A nanobody against an SCP2 domain-containing protein

We began with a 113-residue nanobody sitting against a mostly helical patch of its target, an SCP2 domain-containing protein from unclassified Candidatus Aminicenantes. All structures and binding effects here were computed, so please don't take them as experimental findings.

The target: MAYFKDEKEMLDVQRAFFSKVASDPEVGPQLRASKLIIRFISRDPEGTVTIDCRGAAEEGKYFGVAFGESPLSPDITLTTSADLGHEFWLGKANMVNALFSGKAKASGDVSLAMKFLPSLKRIAAIYKQVLTALDRQDLLLK

The starting nanobody: QVQLVESGGGLVQPGRSLRLSCAASGYTLSISLVAWYRQAPGKQRELVASIMVGWGTYYADSVKGRFTISRDNGKNTVYLQMNSLKPEDTAVYYCNVNLGKYWGQGTQVTVSS

In silico complex, binder last:
């Protein structure tokens, strides 16, 4: 059974998650310094989020977050199922296996993903905090 | 200019081991998606193993448990340890960076009695 019942359930989690990442005083500046535009495309359910580390950000945020269609040209686009994307944010996905098995698709310069390596542990911690705050401990992988 | 140089190939008997090296100049492998491919005569090139540090590894089913991809911190080199070699592992082995962006010239591995 899929982790998310529908698009709304997934977007509720993603909006809380990316808002918290964008305001985090540790990873927010790290992502801003990357100067990247990153797009994540989800399927089953469908969803798109674009992270803008170059443009203006809202007050209290280090970078911009847009859901749905965006006119920005991303440096990296990652396309996965919603279930694999969930595992990725928890820090539990083998992304190299996913890319070469066809479970994920990437476009752009994948070497730029190394800019996020120092941030990944804290990002996963934030994702788990968001799931707990939304009373969705059932989505923490056992 | 980016150069990838494979080494460590040779002729070995079945059941033996070889370690292939991919050394890079003009490009940093420790922050790259690095893959080993192989091509036997008359066959299409096939993916064998891949690594991007912090992001995982991949192994083709035909080599899983026998081959190990790794890297050496500070030497800008990626390795393919090939144990329990079989005649069907005979091929030219190529190092590849970032999904075909850069290729090495290849090193021959021949497994024969």
């Amino acid at each position: 059974m899929a982790y998310f019942k529908d698009e709304k359930e997934m977007l509720d989690v993603q909006r809380a998650f990316f808002s918290k990442v964008a305001s985090d005083p540790e990873v927010g500046p790290q992502l801003r310094a990357s100067k990247l535009i990153i797009r994540f495309i989800s399927r089953d359910p469908e969803g798109t989020v674009t992270i803008d580390c170059r443009g203006a950000a809202e007050e209290g945020k280090y970078f911009g977050v847009a859901f749905g269609e965006s006119p920005l040209s991303p440096d990296i686009t990652l396309t996965t199922s919603a279930d694999l994307g969930h595992e990725f944010w928890l820090g539990k996905a083998n992304m190299v296996n996913a890319l070469f098995s066809g479970k994920a698709k990437a476009s752009g310069d994948v070497s730029l993903a190394m800019k996020f390596l120092p941030s990944l542990k804290r990002i996963a911690a934030i994702y788990k905090q968001v799931l707990t705050a939304l009373d969705r401990q059932d989505l923490l992988l056992k | 200019q980016v150069q990838l140089v494979e080494s460590g190939g040779g002729l070995v008997q079945p059941g033996r081991s070889l370690r292939l090296s991919c050394a890079a100049s003009g490009y940093t492998l420790s922050i790259s998606l690095v893959a080993w491919y192989r091509q036997a005569p008359g066959k299409q090139r096939e993916l064998v193993a891949s690594i991007m540090v912090g992001w995982g590894t991949y192994y083709a089913d035909s080599v899983k448990g026998r081959f190990t991809i790794s890297r050496d911190n500070g030497k800008n080199t990626v390795y393919l340890q090939m144990n329990s070699l079989k005649p069907e592992d005979t091929a030219v082995y190529y190092c590849n960076v970032n999904l075909g962006k850069y290729w090495g010239q290849g090193t021959q591995v021949t497994v024969s009695s």

I'll number each chain sequentially, without an antibody scheme. The nanobody's Leu33, Leu47, Ser50, Tyr58 and Leu99 gathered around target Phe100, while its Ile31 and Met52 rested on target Met114. In CDR2, Trp55 lay among nonpolar side chains, and the Thr57 backbone hydrogen-bonded to target Asn94. Every mutation was in the nanobody, and each mutant was compared with the baseline, the best design up to then.

T28D/S50A changed CDR1's Thr28, which had no lasting contact, and CDR2's Ser50, against target Phe100. Predicted affinity was higher, and this became the baseline. Ala50 kept that contact, while Asp28 stayed clear. Losing a hydroxyl beside an aromatic ring may have helped, though neither mutation was tested alone.

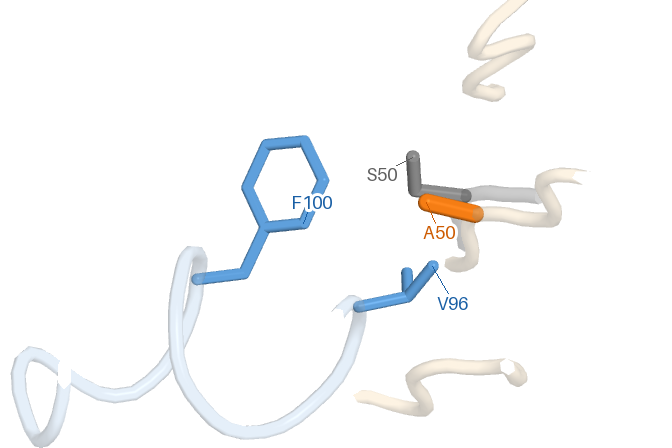
S50A beside target Val96 and Phe100, with the old side chain gray, the new one orange and target residues blue. The close-ups each come from a single predicted structure, whose polar contacts are dashed; a bond that most other predictions lack is treated as absent in the text.

W55E/N98G replaced Trp55, which lay against target Phe88, Met95, Ala113 and Leu120 and made backbone hydrogen bonds with Met95 and Val96. CDR3's Asn98 grazed target Ser111. With these mutations, predicted binding went down sharply. No reliable pose emerged, plausibly because a charged glutamate suited that greasy pocket poorly.

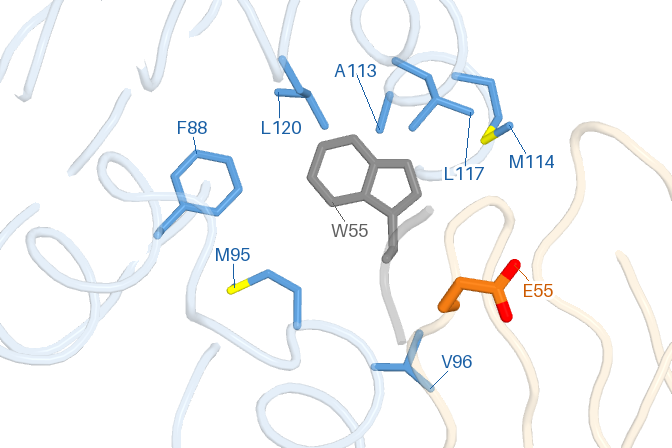
W55E laid onto the earlier pose, near target Phe88, Met95 and Leu120.

V53Q/Y58H altered CDR2's Val53, which brushed target Met114 and Leu117, and its Tyr58, against target Val96, Asn97 and Phe100. The pair was predicted to benefit binding and was carried forward. Gln53 remained peripheral, and nanobody Leu99 eased off target Val110. His58 kept tyrosine's partners and added a hydrogen bond to target Asn97, a plausible source of the gain.

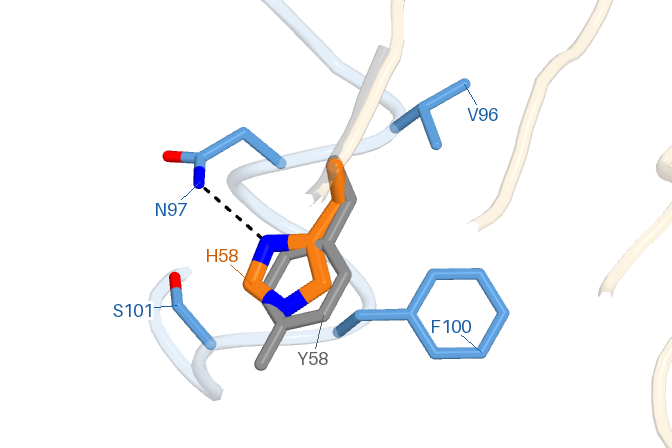
Y58H with target Val96, Asn97 and Phe100.

S30Y/L33K changed two CDR1 residues: Ser30 skimmed target Met114, and Leu33 nestled against target Val96, Phe100 and Val110. The result was a large loss in computed affinity, with no dependable pose. Burying lysine's charge among nonpolar groups was probably costly.

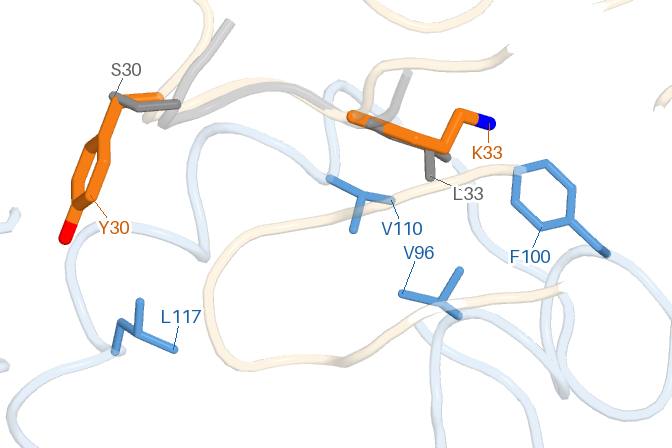
S30Y/L33K with target Val96, Phe100, Val110 and Leu117.

G56F/H58L replaced CDR2's Gly56, just touching target Asn94 and Val96, and its His58, the partner of target Asn97. Modelled affinity was far lower, and the pose was uncertain. Phenylalanine may have crowded the loop, and leucine's side chain could not hydrogen-bond.

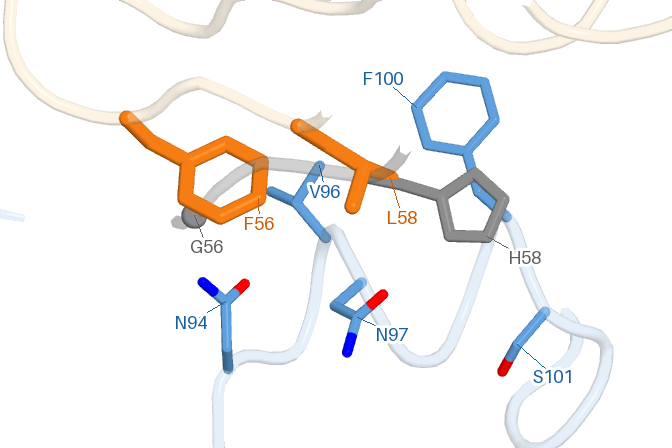
G56F/H58L with target Asn94, Val96, Asn97 and Phe100.

M52F/G54F put rings in CDR2 at Met52, which rested on target Met114, and Gly54, which grazed target Leu117. Predicted binding fell steeply. Phe54 settled against target Leu117, but Phe52 left target Met114 and only brushed Val96, while nanobody Leu33 lost target Val110. The added bulk apparently disturbed the existing fit.

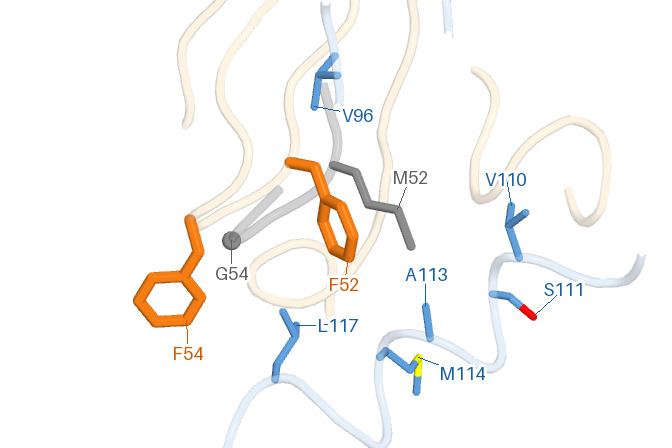
M52F/G54F with target Val96, Val110, Met114 and Leu117.

L33Y/M52H changed Leu33, in the cluster around target Phe100, and Met52, on target Met114. This was predicted to be very detrimental, and no clear pose formed. Rigid, more polar rings were probably poor substitutes for adaptable nonpolar chains.

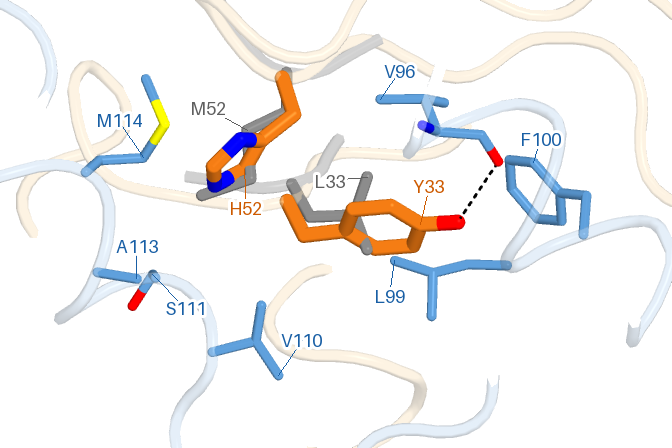
L33Y/M52H with target Val96, Phe100, Val110 and Met114.

G54I/L99Q altered Gly54, beside target Leu117, and CDR3's Leu99, against target Phe100. It brought a large predicted loss. Ile54 reached target Leu117 and Leu120, but Gln99 gave up Phe100, and nanobody Leu33 lost target Val110. The new packing seemingly could not repay those losses.

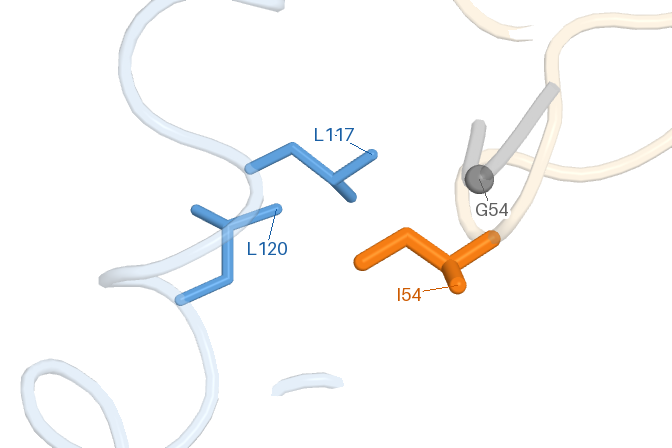
G54I with target Leu117 and Leu120.

L33Y/I51R again replaced Leu33, on target Val96, Phe100 and Val110, now along with CDR2's Ile51, which brushed target Val96. Expected affinity was far lower, with no trustworthy pose. Both Tyr33 mutants had fared alike, casting suspicion on tyrosine without clearing arginine.

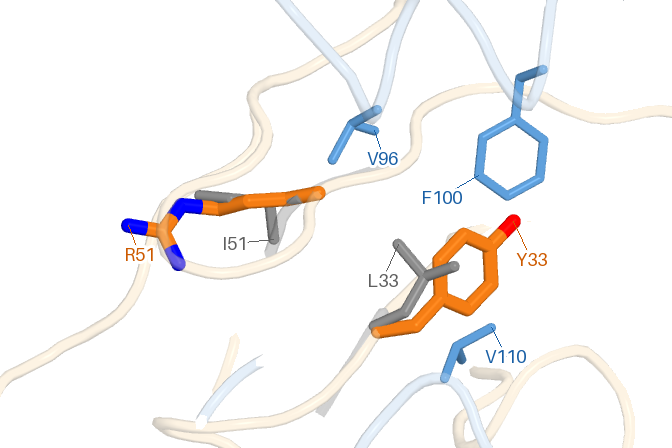
L33Y/I51R laid onto the earlier pose, with target Val96, Phe100 and Val110.

W55Q/H58I exchanged Trp55, in the pocket by target Phe88, and His58, bonded to target Asn97. Modelled binding went down. Gln55 kept the backbone bonds but packed against only target Met95 and Leu117, while Ile58 kept its neighbours without the hydrogen bond. Nanobody Leu33 also lost target Val110. Extra contacts from the nanobody's Ile31 and Met52 apparently did not compensate.

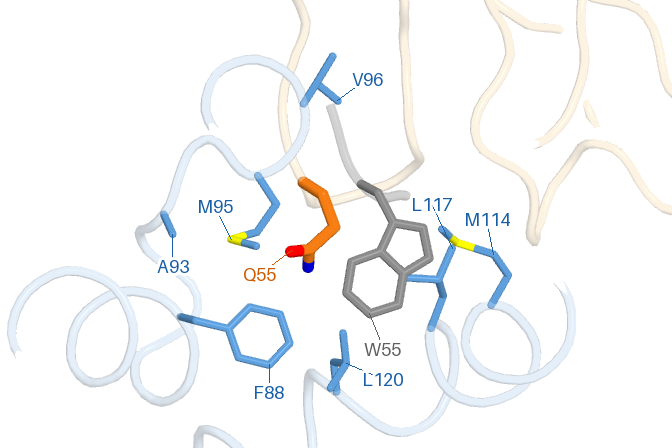
W55Q with target Phe88, Met95, Val96, Leu117 and Leu120.

L33G/A50V changed Leu33 and Ala50, both against target Phe100. The pair was predicted to be roughly neutral, and the baseline stayed. The nanobody sat differently, however, with Gly33 making no lasting contact and Val50 meeting target Pro71. So this did not show that the original pose could spare Leu33.

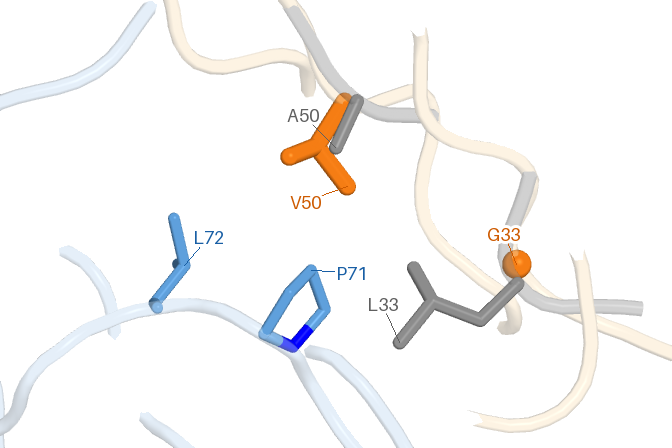
L33G/A50V with target Pro71 and Leu72, the old binder laid onto the new pose.

G54Q/L99S returned to Gly54, near target Leu117, and nanobody Leu99, on target Phe100. Computed affinity suffered a large loss. Both new residues made only glancing contacts, and Leu33 lost target Val110, although the nanobody's Met52 and Trp55 gained target Leu117. Serine was probably too small and polar to cover the phenylalanine.

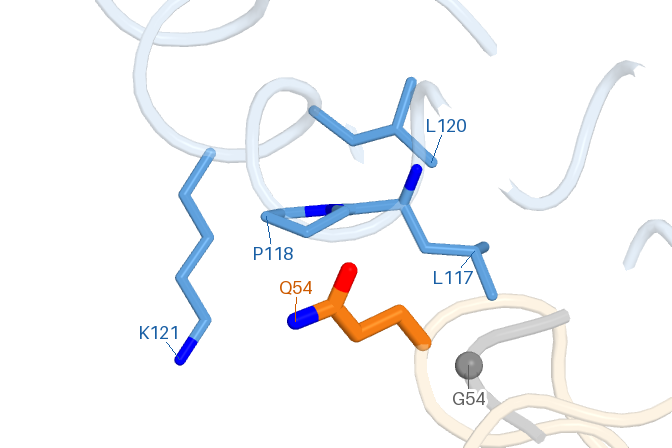
G54Q with target Leu117, Leu120 and Lys121.

S32A/I51T changed CDR1's Ser32, without a steady partner, and CDR2's Ile51, lightly touching target Val96. Predicted affinity was higher, and both mutations joined the baseline. Ala32 and Thr51 touched no more than their predecessors had, though Trp55 gained target Leu117. The contacts offered no direct explanation; perhaps the loops settled differently.

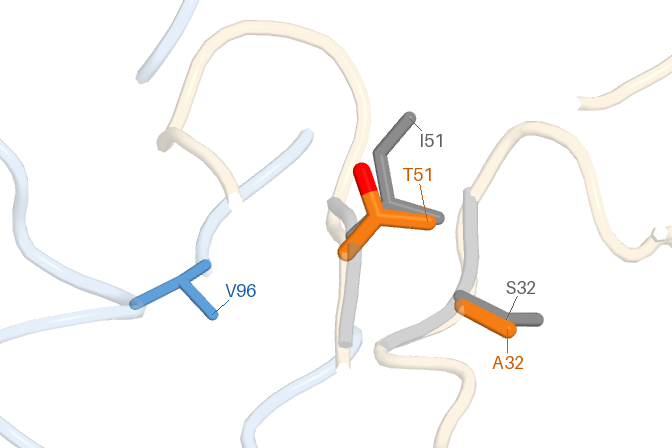
S32A/I51T with target Val96.

Y27P/G56V replaced CDR1's Tyr27, which grazed target Ser111, and Gly56, beside target Asn94 and Val96. Predicted binding dropped sharply, leaving no convincing pose. Proline may have distorted CDR1, or branched valine may have strained the backbone next to nanobody Trp55.

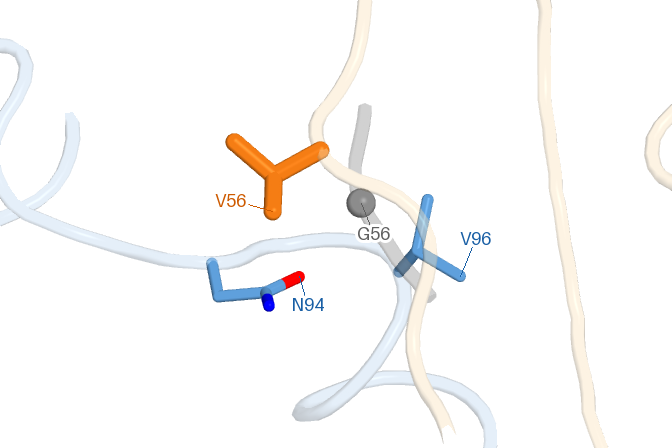
G56V with target Asn94 and Val96.

G56R/L99G changed that same glycine by target Asn94, plus nanobody Leu99, on target Phe100. It was predicted to be strongly detrimental, and the pose was unresolved. It likely added bulk where there was little room while removing useful nonpolar surface.

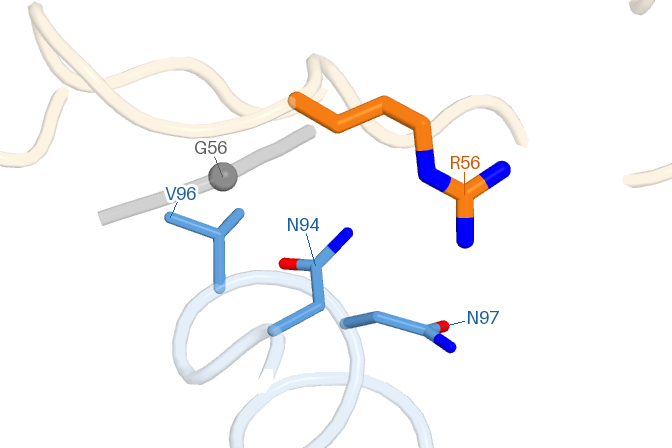
G56R with target Asn94, Val96 and Asn97.

Y27S/H58N altered Tyr27, near target Ser111, and His58, against target Val96, Asn97 and Phe100. There was a loss in modelled affinity. Ser27 had no steady contact, and Asn58 kept the bond to target Asn97 but lost Phe100. That suggested the ring mattered alongside the hydrogen bond, although Y27S could have contributed.

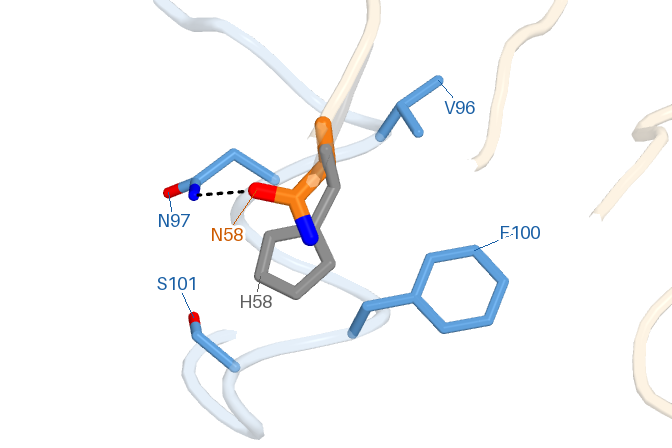
H58N with target Val96, Asn97 and Phe100.

I31Y/L33D replaced CDR1's Ile31, on target Met114, and its Leu33, on target Val96, Phe100 and Val110. Predicted affinity was far lower, with no reliable pose. As with lysine, a charge at position 33 probably suited the nonpolar patch badly.

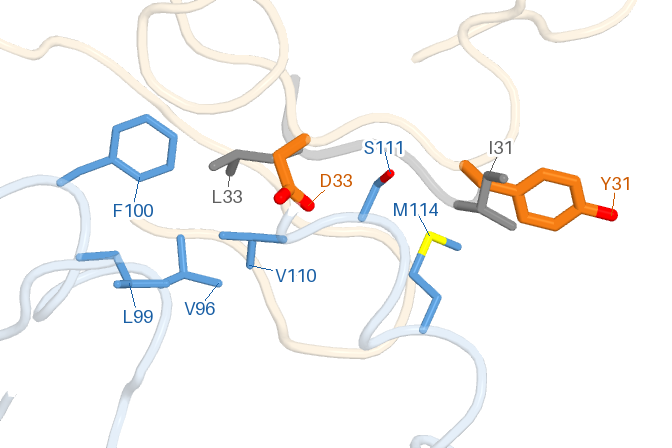
I31Y/L33D with target Val96, Phe100, Val110 and Met114.

The best design therefore carried T28D/S32A/S50A/I51T/V53Q/Y58H. It was predicted to bind far better than the start, through a confidently modelled interface in which nanobody Asn98 also rested on target Val110.

Its sequence: QVQLVESGGGLVQPGRSLRLSCAASGYDLSIALVAWYRQAPGKQRELVAATMQGWGTHYADSVKGRFTISRDNGKNTVYLQMNSLKPEDTAVYYCNVNLGKYWGQGTQVTVSS

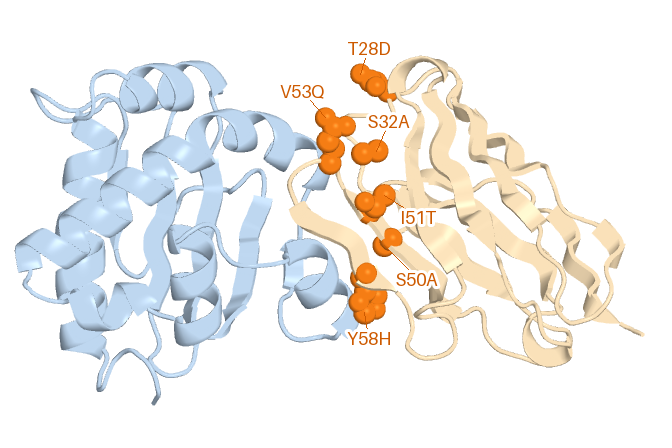
The final complex, with the target pale blue, the nanobody pale orange and side chains differing from the start as orange spheres.

So what did this target want? Mutations always came in pairs, so these lessons are inferences. The predictions favored nonpolar cover for target Phe100 from the nanobody's Leu33, Leu47, Ala50 and Leu99, and for target Met114 from its Ile31 and Met52. They favored a large aromatic, Trp55, in the pocket by target Phe88, supported by CDR2's backbone hydrogen bonds. At nanobody position 58 they favored histidine, which both lay against target Phe100 and hydrogen-bonded to Asn97.

They argued against a charge or a ring at nanobody position 33, rings at 52, polar replacements at 55, small or polar residues at 99, and larger residues in place of Gly54 or Gly56. The favored designs kept the hydrophobic contact surface and made modest changes around it.